Engineer: The surface this nanobody covers, on a peptidase A2 domain-containing protein from Cyanophyceae, combines exposed leucines, accessible backbone and charged side chains with part of a neighboring helix.

The target is: MGEVRVTVKLINATDEKLINRGLLNPNLLRVYETQALVDTGATHAVIPMNIVQLLGLKISGQQIAEFADSRQEVVGLTSSVIIQIEGLDTIQTALVTGSEVLIGQTVLEDLNLLVDCRGERLTLNSKTS

The starting binder is: DVQLQESGGGLVQAGGSLRLSCAASGSTSSIRAMGWWRQAPGKEREFVARINIRYLTDLADSVKGRFTISIDSAENTLALQMNRLKPEDTAVYYCFAQLKRVYWGQGTQVTVSS

Folding the sequences together gives this model.
């Protein structure tokens, strides 16, 4: 069974809010597009520190993260980030760690996405809300 | 709650143009973005285009340069201008509105003949 990866657009949620209120020029919206690994064993999304910095996200909290090798560390939580997949989005906080973006269960549930492991892709649940 | 009504679908020859419309009603002040997905027969739905309320746009690579998305915020009407249509653009086109959750329209059929 191969890895499932999806193109995601990460957007600074504070920037979008200010733009929608007419308080920030839309050209200043901080956005980062990348391939994210889908990890159904993870609850929260994960964003590496370099991408957090590029997006101008703040570290607004902390959480203990447990990794696959049973290692634990205290990691930061981002300020609100919009995670957009195929034009649909959800507003999340993300764990700040690792070297690549991970999509966990909170994103999949909010967007009503199913993991197709054989096809190595995400599909929209046919019973959309 | 938001209700979406699509219109403008139909039959067109390859190379032709169509303009789809989607009128939004209800709690429209909460809309953050609107857009289009499409579903060809026997295929999964796929993203086509999205526009944020302040006219920021995203287009799928397959339609870039051919489709233009716009919104008339005074009338809460979304439009998709489709130019240089190809047979592979044949699909039911669904309007969506992004609030806290996503609302969908009923769909409008676009058929592109060769």
């Amino acid at each position: 069974m191969g890895e499932v990866r999806v193109t995601v657009k990460l957007i600074n949620a504070t920037d979008e809010k200010l733009i929608n209120r007419g308080l920030l020029n839309p050209n200043l919206l901080r956005v980062y597009e990348t391939q994210a690994l889908v990890d159904t064993g993870a609850t929260h999304a994960v964003i590496p520190m370099n991408i957090v910095q590029l997006l101008g996200l703040k570290i607004s909290g902390q959480q203990i993260a447990e990794f696959a090798d049973s290692r634990q560390e205290v990691v930061g939580l981002t300020s609100s980030v919009i995670i957009q997949i195929e034009g649909l989005d959800t507003i999340q906080t993300a764990l700040v760690t690792g070297s690549e973006v991970l999509i966990g269960q909170t994103v999949l549930e909010d967007l009503n996405l199913l993991v197709d492991c054989r096809g190595e892709r995400l599909t929209l649940n046919s019973k959309t809300s | 709650d938001v209700q979406l009504q699509e219109s403008g679908g139909g039959l067109v020859q390859a190379g032709g143009s169509l303009r789809l419309s989607c009128a939004a009603s209800g709690s429209t002040s909460s809309i953050r973005a609107m857009g289009w997905w499409r579903q060809a027969p026997g295929k999964e739905r796929e993203f086509v285009a999205r526009i944020n309320i302040r006219y920021l746009t995203d287009l799928a690579d397959s339609v870039k340069g051919r489709f233009t998305i716009s919104i008339d915020s005074a009338e809460n009407t979304l439009a998709l201008q489709m130019n240089r249509l190809k047979p592979e653009d044949t699909a039911v086109y669904y309007c969506f509105a992004q609030l806290k959750r996503v609302y969908w329209g009923q769909g409008t059929q676009v058929t592109v003949s060769s």

Analyst: Every structure and outcome here is a computational estimate, and none has been measured. Numbering runs sequentially along each chain, without an antibody scheme.

Engineer: The first design changes binder Leu56 to Val and Phe96 to Gln. Leu56, in CDR2, grazes target Pro26 and Leu29, while Phe96, in CDR3, rests on target Leu88. What happens?

Analyst: It is predicted to bind much more weakly, with no reliable pose. A polar amide probably suits that leucine poorly, though neither substitution is isolated.

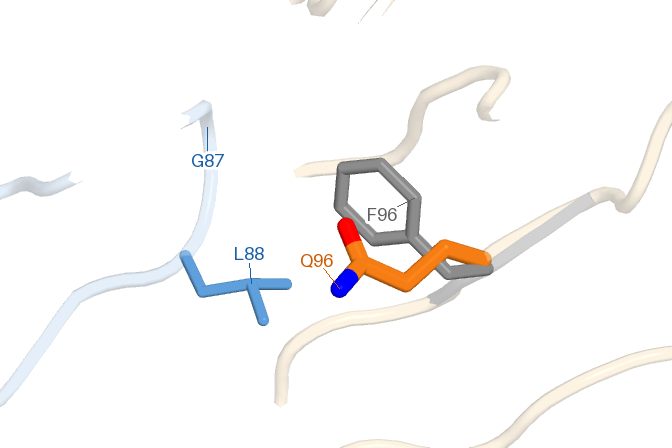
Phe96 to Gln, overlaid on the earlier pose, with the old side chain gray, the new one orange, and target Gly87 and Leu88 blue. Dashes in these pictures mark polar contacts in a single prediction; some don't hold up in repeat predictions, and the text doesn't count them.

Engineer: What about Arg50 to Lys with Arg54 to Glu, both in CDR2? Arg50 hydrogen-bonds to target Gln84 and the Gly87 backbone and forms a salt bridge with Asp89. Arg54 lies against the target helix at Ile19 and Asn20.

Analyst: The pair is far inferior by the score and has no dependable placement. Lysine may not reproduce arginine's spread of hydrogen bonds, and glutamate may be repelled by nearby target acids.

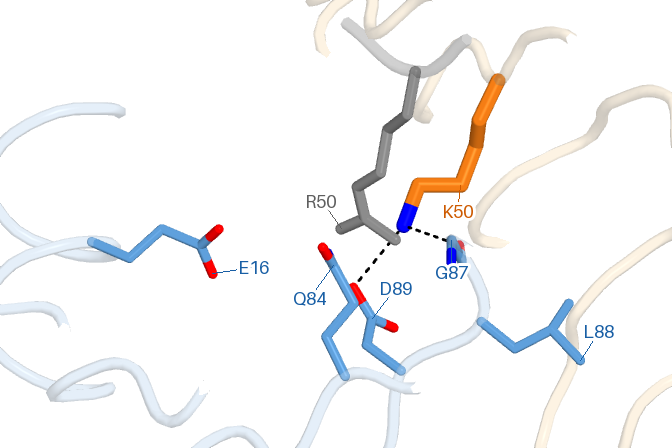
Arg50 to Lys, with target Gln84, Gly87 and Asp89.

Engineer: And Arg54 to Pro alone, at that same helix contact?

Analyst: That is predicted to be very harmful, leaving the pose uncertain. Proline restricts the backbone and may distort CDR2.

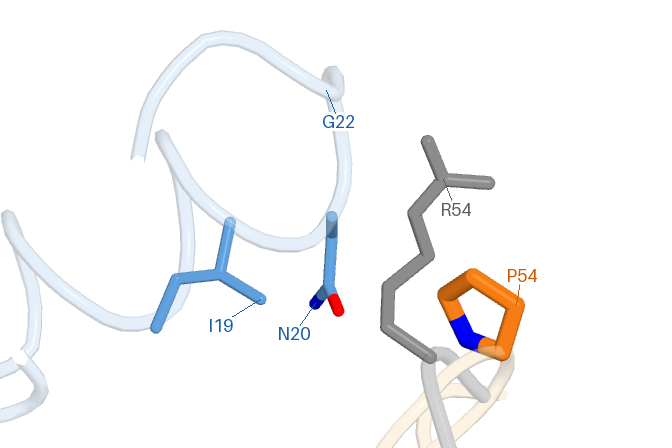
Arg54 to Pro, with target Ile19 and Asn20.

Engineer: Suppose Arg54 to Phe comes with Gln98 to Asn. In CDR3, Gln98 touches target Asp89 and hydrogen-bonds to its backbone.

Analyst: The pair is predicted to be harmless but no better, so the start remains the incumbent. Phe54 keeps the helix contacts. Asn98 bonds to the target's Gly87 and Asp89 backbones and the Asp89 side chain, while binder Arg50 loses its bond to target Gln84. Gains and losses may cancel.

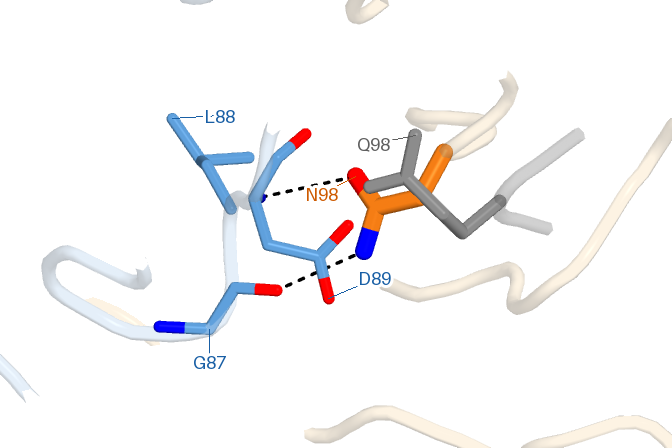
Gln98 to Asn, with target Gly87, Leu88 and Asp89.

Engineer: How about Arg32 to Gln and Asn52 to Gln? Arg32, in CDR1, forms salt bridges with target Glu16 and Asp89, and Asn52, in CDR2, brushes that glutamate.

Analyst: Predicted binding is much weaker, and no convincing pose emerges. Removing the positive charge between two acids is the likelier cause, although the other substitution could contribute.

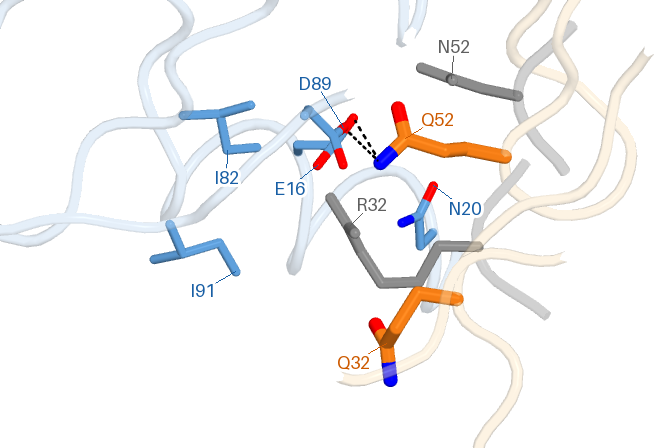
Arg32 to Gln and Asn52 to Gln, with target Glu16 and Asp89.

Engineer: What of Val102 to Ala, where CDR3 sits against target Leu88?

Analyst: It is predicted to be helpful and becomes the incumbent. Ala102 hardly reaches that leucine, but binder Tyr55 now hydrogen-bonds to target Glu16 and touches Leu29. Binder Trp37 and Arg50 lose their bonds to target Glu86 and Gln84, respectively. The smaller side chain may let the nanobody settle differently.

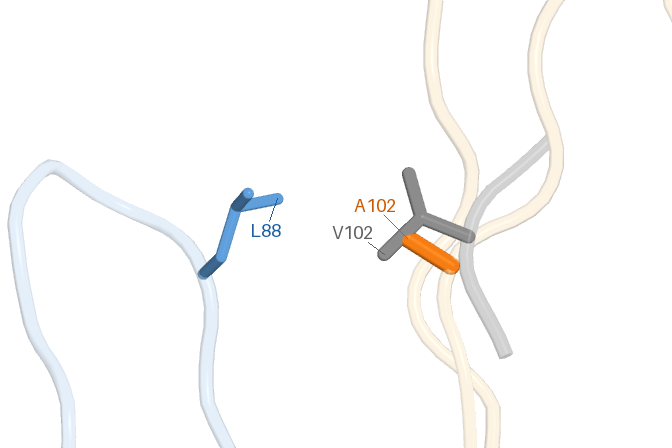
Val102 to Ala, with target Leu88.

Engineer: On that background, take Arg54 to Pro at the helix, plus Asp58 to Glu. In CDR2, Asp58 pairs with target Lys9 and hydrogen-bonds to Gln84.

Analyst: This design is far inferior by the score. Pro54 still touches the helix, and Glu58 keeps the salt bridge but loses the hydrogen bond. Proline's earlier result makes it the main suspect.

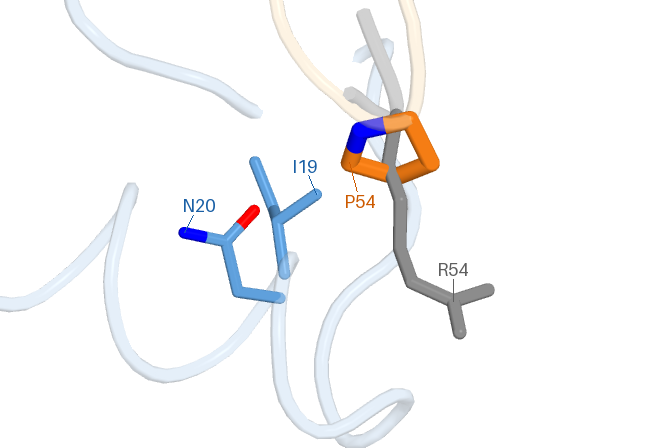
Arg54 to Pro, with target Ile19 and Asn20.

Engineer: What about Arg32 to Gly with Tyr55 to Phe? Arg32 bridges target Glu16 and Asp89, and Tyr55, in CDR2, contacts target Glu16 and Leu29.

Analyst: Together they are predicted to be very harmful, with no trustworthy pose. Both remove groups that bond to target Glu16, which may explain it.

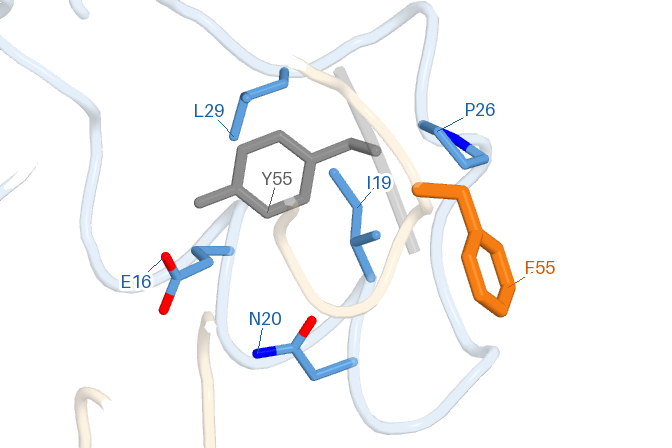
Tyr55 to Phe, overlaid on the earlier pose, with target Glu16 and Leu29.

Engineer: Consider Arg50 to Tyr and Arg54 to Lys. The former arginine bonds to target Gly87 and Asp89, and the latter leans on the helix.

Analyst: The design is expected to bind much more weakly and cannot be placed reliably. Tyrosine cannot replace the salt bridge, a plausible but unisolated cause.

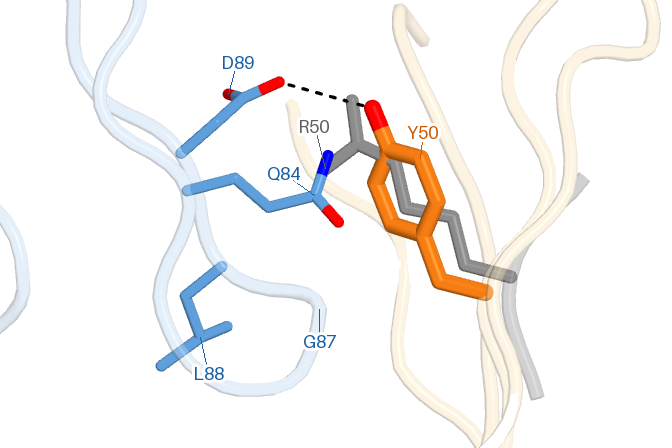
Arg50 to Tyr, with target Gln84, Gly87 and Asp89.

Engineer: And Arg50 to Thr with Tyr55 to Ile, changing that same arginine and the tyrosine bonded to target Glu16?

Analyst: By the score it is far inferior, with an unresolved pose. Threonine is probably too short for arginine's partners, and isoleucine has no hydroxyl to offer.

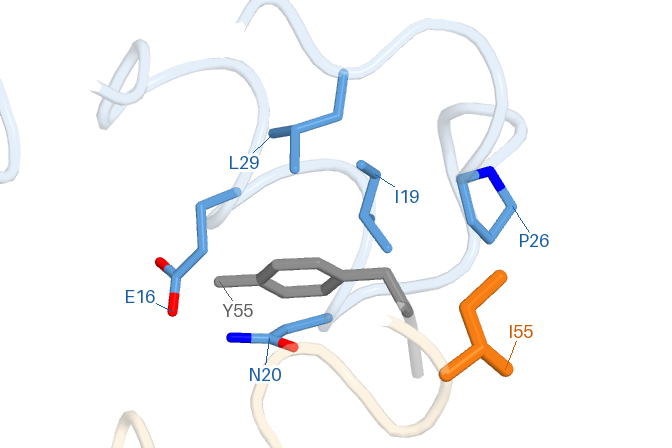
Tyr55 to Ile, with target Glu16 and Leu29.

Engineer: In CDR3, what do Arg101 to Met and Ala102 to Asp do? Arg101 has no lasting contact, and Ala102 skims target Leu88.

Analyst: They are predicted to be very harmful, and no clear pose results. Placing a carboxylate beside leucine may be costly, as may losing positive charge near an acidic surface.

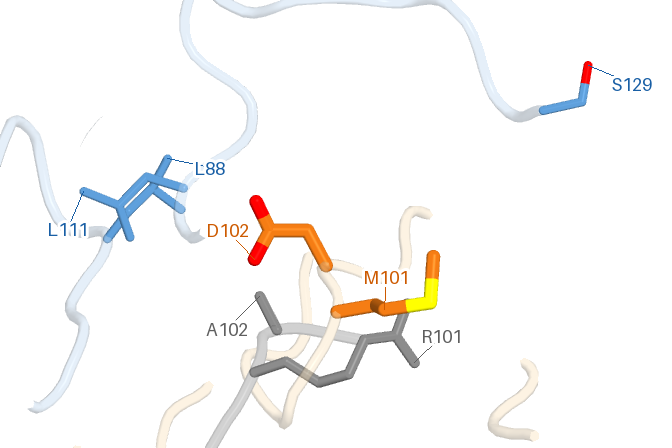
Arg101 to Met and Ala102 to Asp, with target Leu88 and Leu111.

Engineer: How does Arg54 to Pro fare alone on this incumbent, where the arginine touches target Ile19 and Asn20?

Analyst: It is predicted to bind much more weakly. Pro54 makes no consistent contact, and neighboring Tyr55 loses target Glu16 and Leu29, although binder Arg50 regains its bond to target Gln84. That fits a disturbed CDR2.

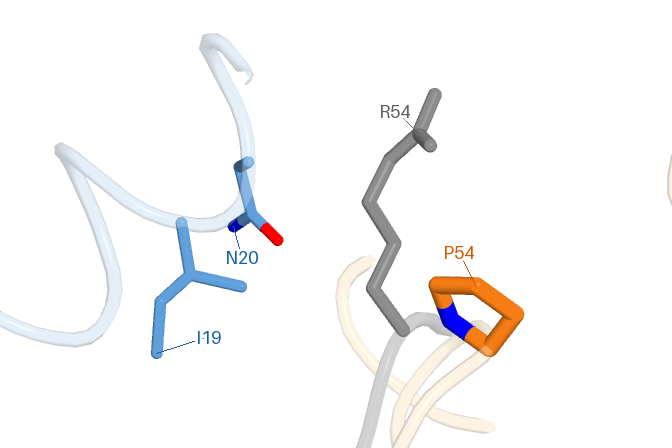
Arg54 to Pro, with target Ile19 and Asn20.

Engineer: What about Asp58 to Glu with Lys100 to Asp? Asp58 engages target Lys9 and Gln84, while Lys100, in CDR3, only just reaches target Asp89.

Analyst: The pair is superior by the score, and both carry forward. Glu58 keeps both interactions, and Asp100 has no stable partner. Binder Trp37 recovers its bond to the target's Glu86 backbone, and binder Ile53 meets target Asn20. Glutamate's reach may ease the fit, but neither substitution earns sole credit.

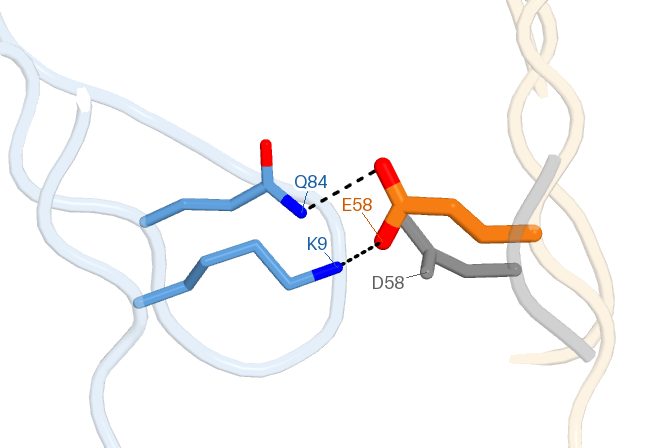
Asp58 to Glu, with target Lys9 and Gln84.

Engineer: Now take Arg54 to Phe and Glu58 to Asp. Here Arg54 touches target Ile19, and Glu58 holds target Lys9 and Gln84.

Analyst: That combination is predicted to be very harmful. Phe54 lies against target Glu16 and Ile19, and binder Asp58 retains both partners, so the contacts do not explain the drop.

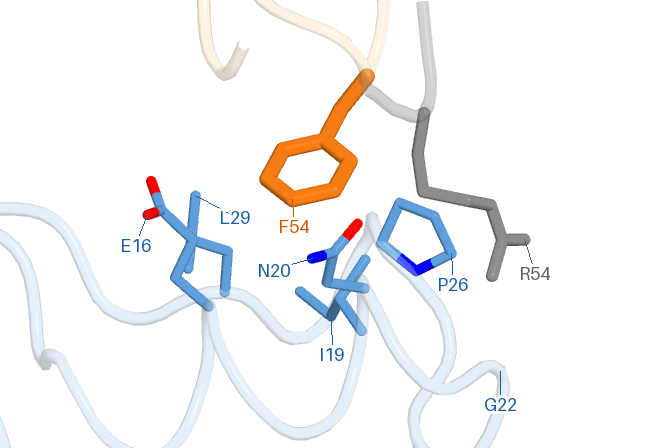
Arg54 to Phe, with target Glu16, Ile19 and Asn20.

Engineer: And Leu56 to Ala with Glu58 to Tyr? Leu56 now lacks a regular contact, while Glu58 has those same partners.

Analyst: The predicted effect is neutral, so the incumbent stays. Tyr58 rests on target Lys9 without the salt bridge or hydrogen bond. A new salt bridge between binder Glu44 and target Arg121 may compensate.

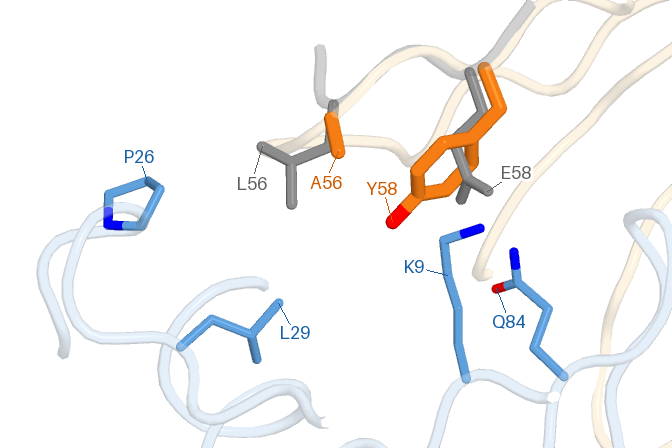
Leu56 to Ala and Glu58 to Tyr, with target Lys9, Pro26, Leu29 and Gln84.

Engineer: What of Leu56 to Val with Gln98 to Asn? Leu56 remains unengaged, and Gln98 bonds to the target's Asp89 backbone.

Analyst: This design is predicted to bind more tightly and becomes the incumbent. Val56 stays unengaged, while Asn98 bonds to target Gly87 and Asp89 and touches Leu88. The pose shifts: binder Arg54 gains a hydrogen bond to target Asn20, and binder Glu58 loses its bond to target Gln84. The shorter amide may fit this strand better, though it brought no net gain alongside Phe54. Valine's presence here also points toward Phe96 to Gln as the first design's problem.

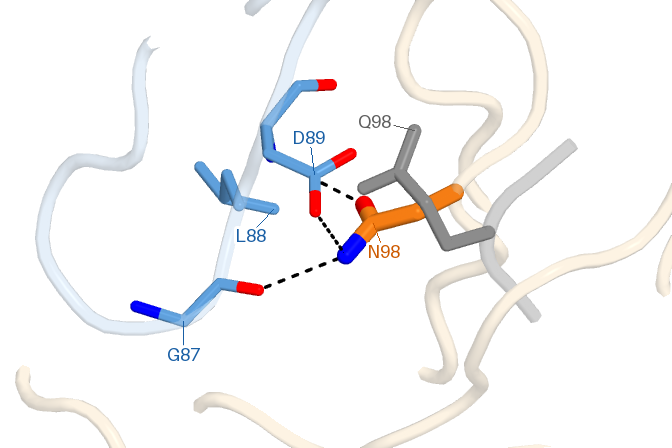
Gln98 to Asn, with target Gly87, Leu88 and Asp89.

Engineer: Which design is best overall?

Analyst: That one, which is far superior to the start by the score. It carries Leu56 to Val, Asp58 to Glu, Gln98 to Asn, Lys100 to Asp and Val102 to Ala.

Its sequence is: DVQLQESGGGLVQAGGSLRLSCAASGSTSSIRAMGWWRQAPGKEREFVARINIRYVTELADSVKGRFTISIDSAENTLALQMNRLKPEDTAVYYCFANLDRAYWGQGTQVTVSS

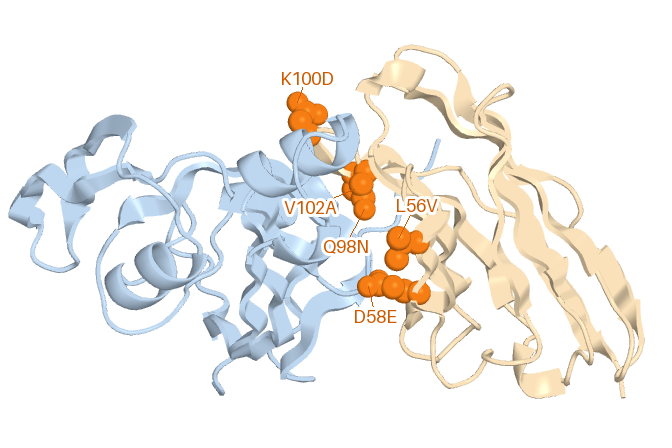
The final complex, with the target pale blue, the binder pale orange and the substituted side chains as orange spheres.

Engineer: So what does this target want from a binder?

Analyst: The predictions favor binder Arg32 and Arg50 around target Asp89, with the former also reaching target Glu16. They favor aromatic cover for target Leu88 from binder Trp37, Phe96 and Trp104, and keeping binder Arg54 against the helix. Binder Glu58 is retained, though a design with tyrosine there scores similarly.

In CDR3 they favor a small Ala102, the only improvement isolated, and probably the short amide of Asn98. In the best model, binder residues 100 to 102 add hydrogen bonds involving backbone, reaching target Thr90, Ile91, Glu109 and Asp110.

They disfavor proline at binder position 54. On the less direct evidence of paired substitutions, they also disfavor replacing binder Arg32 or Arg50, or putting polar or charged side chains at binder positions 96 and 102, beside target Leu88.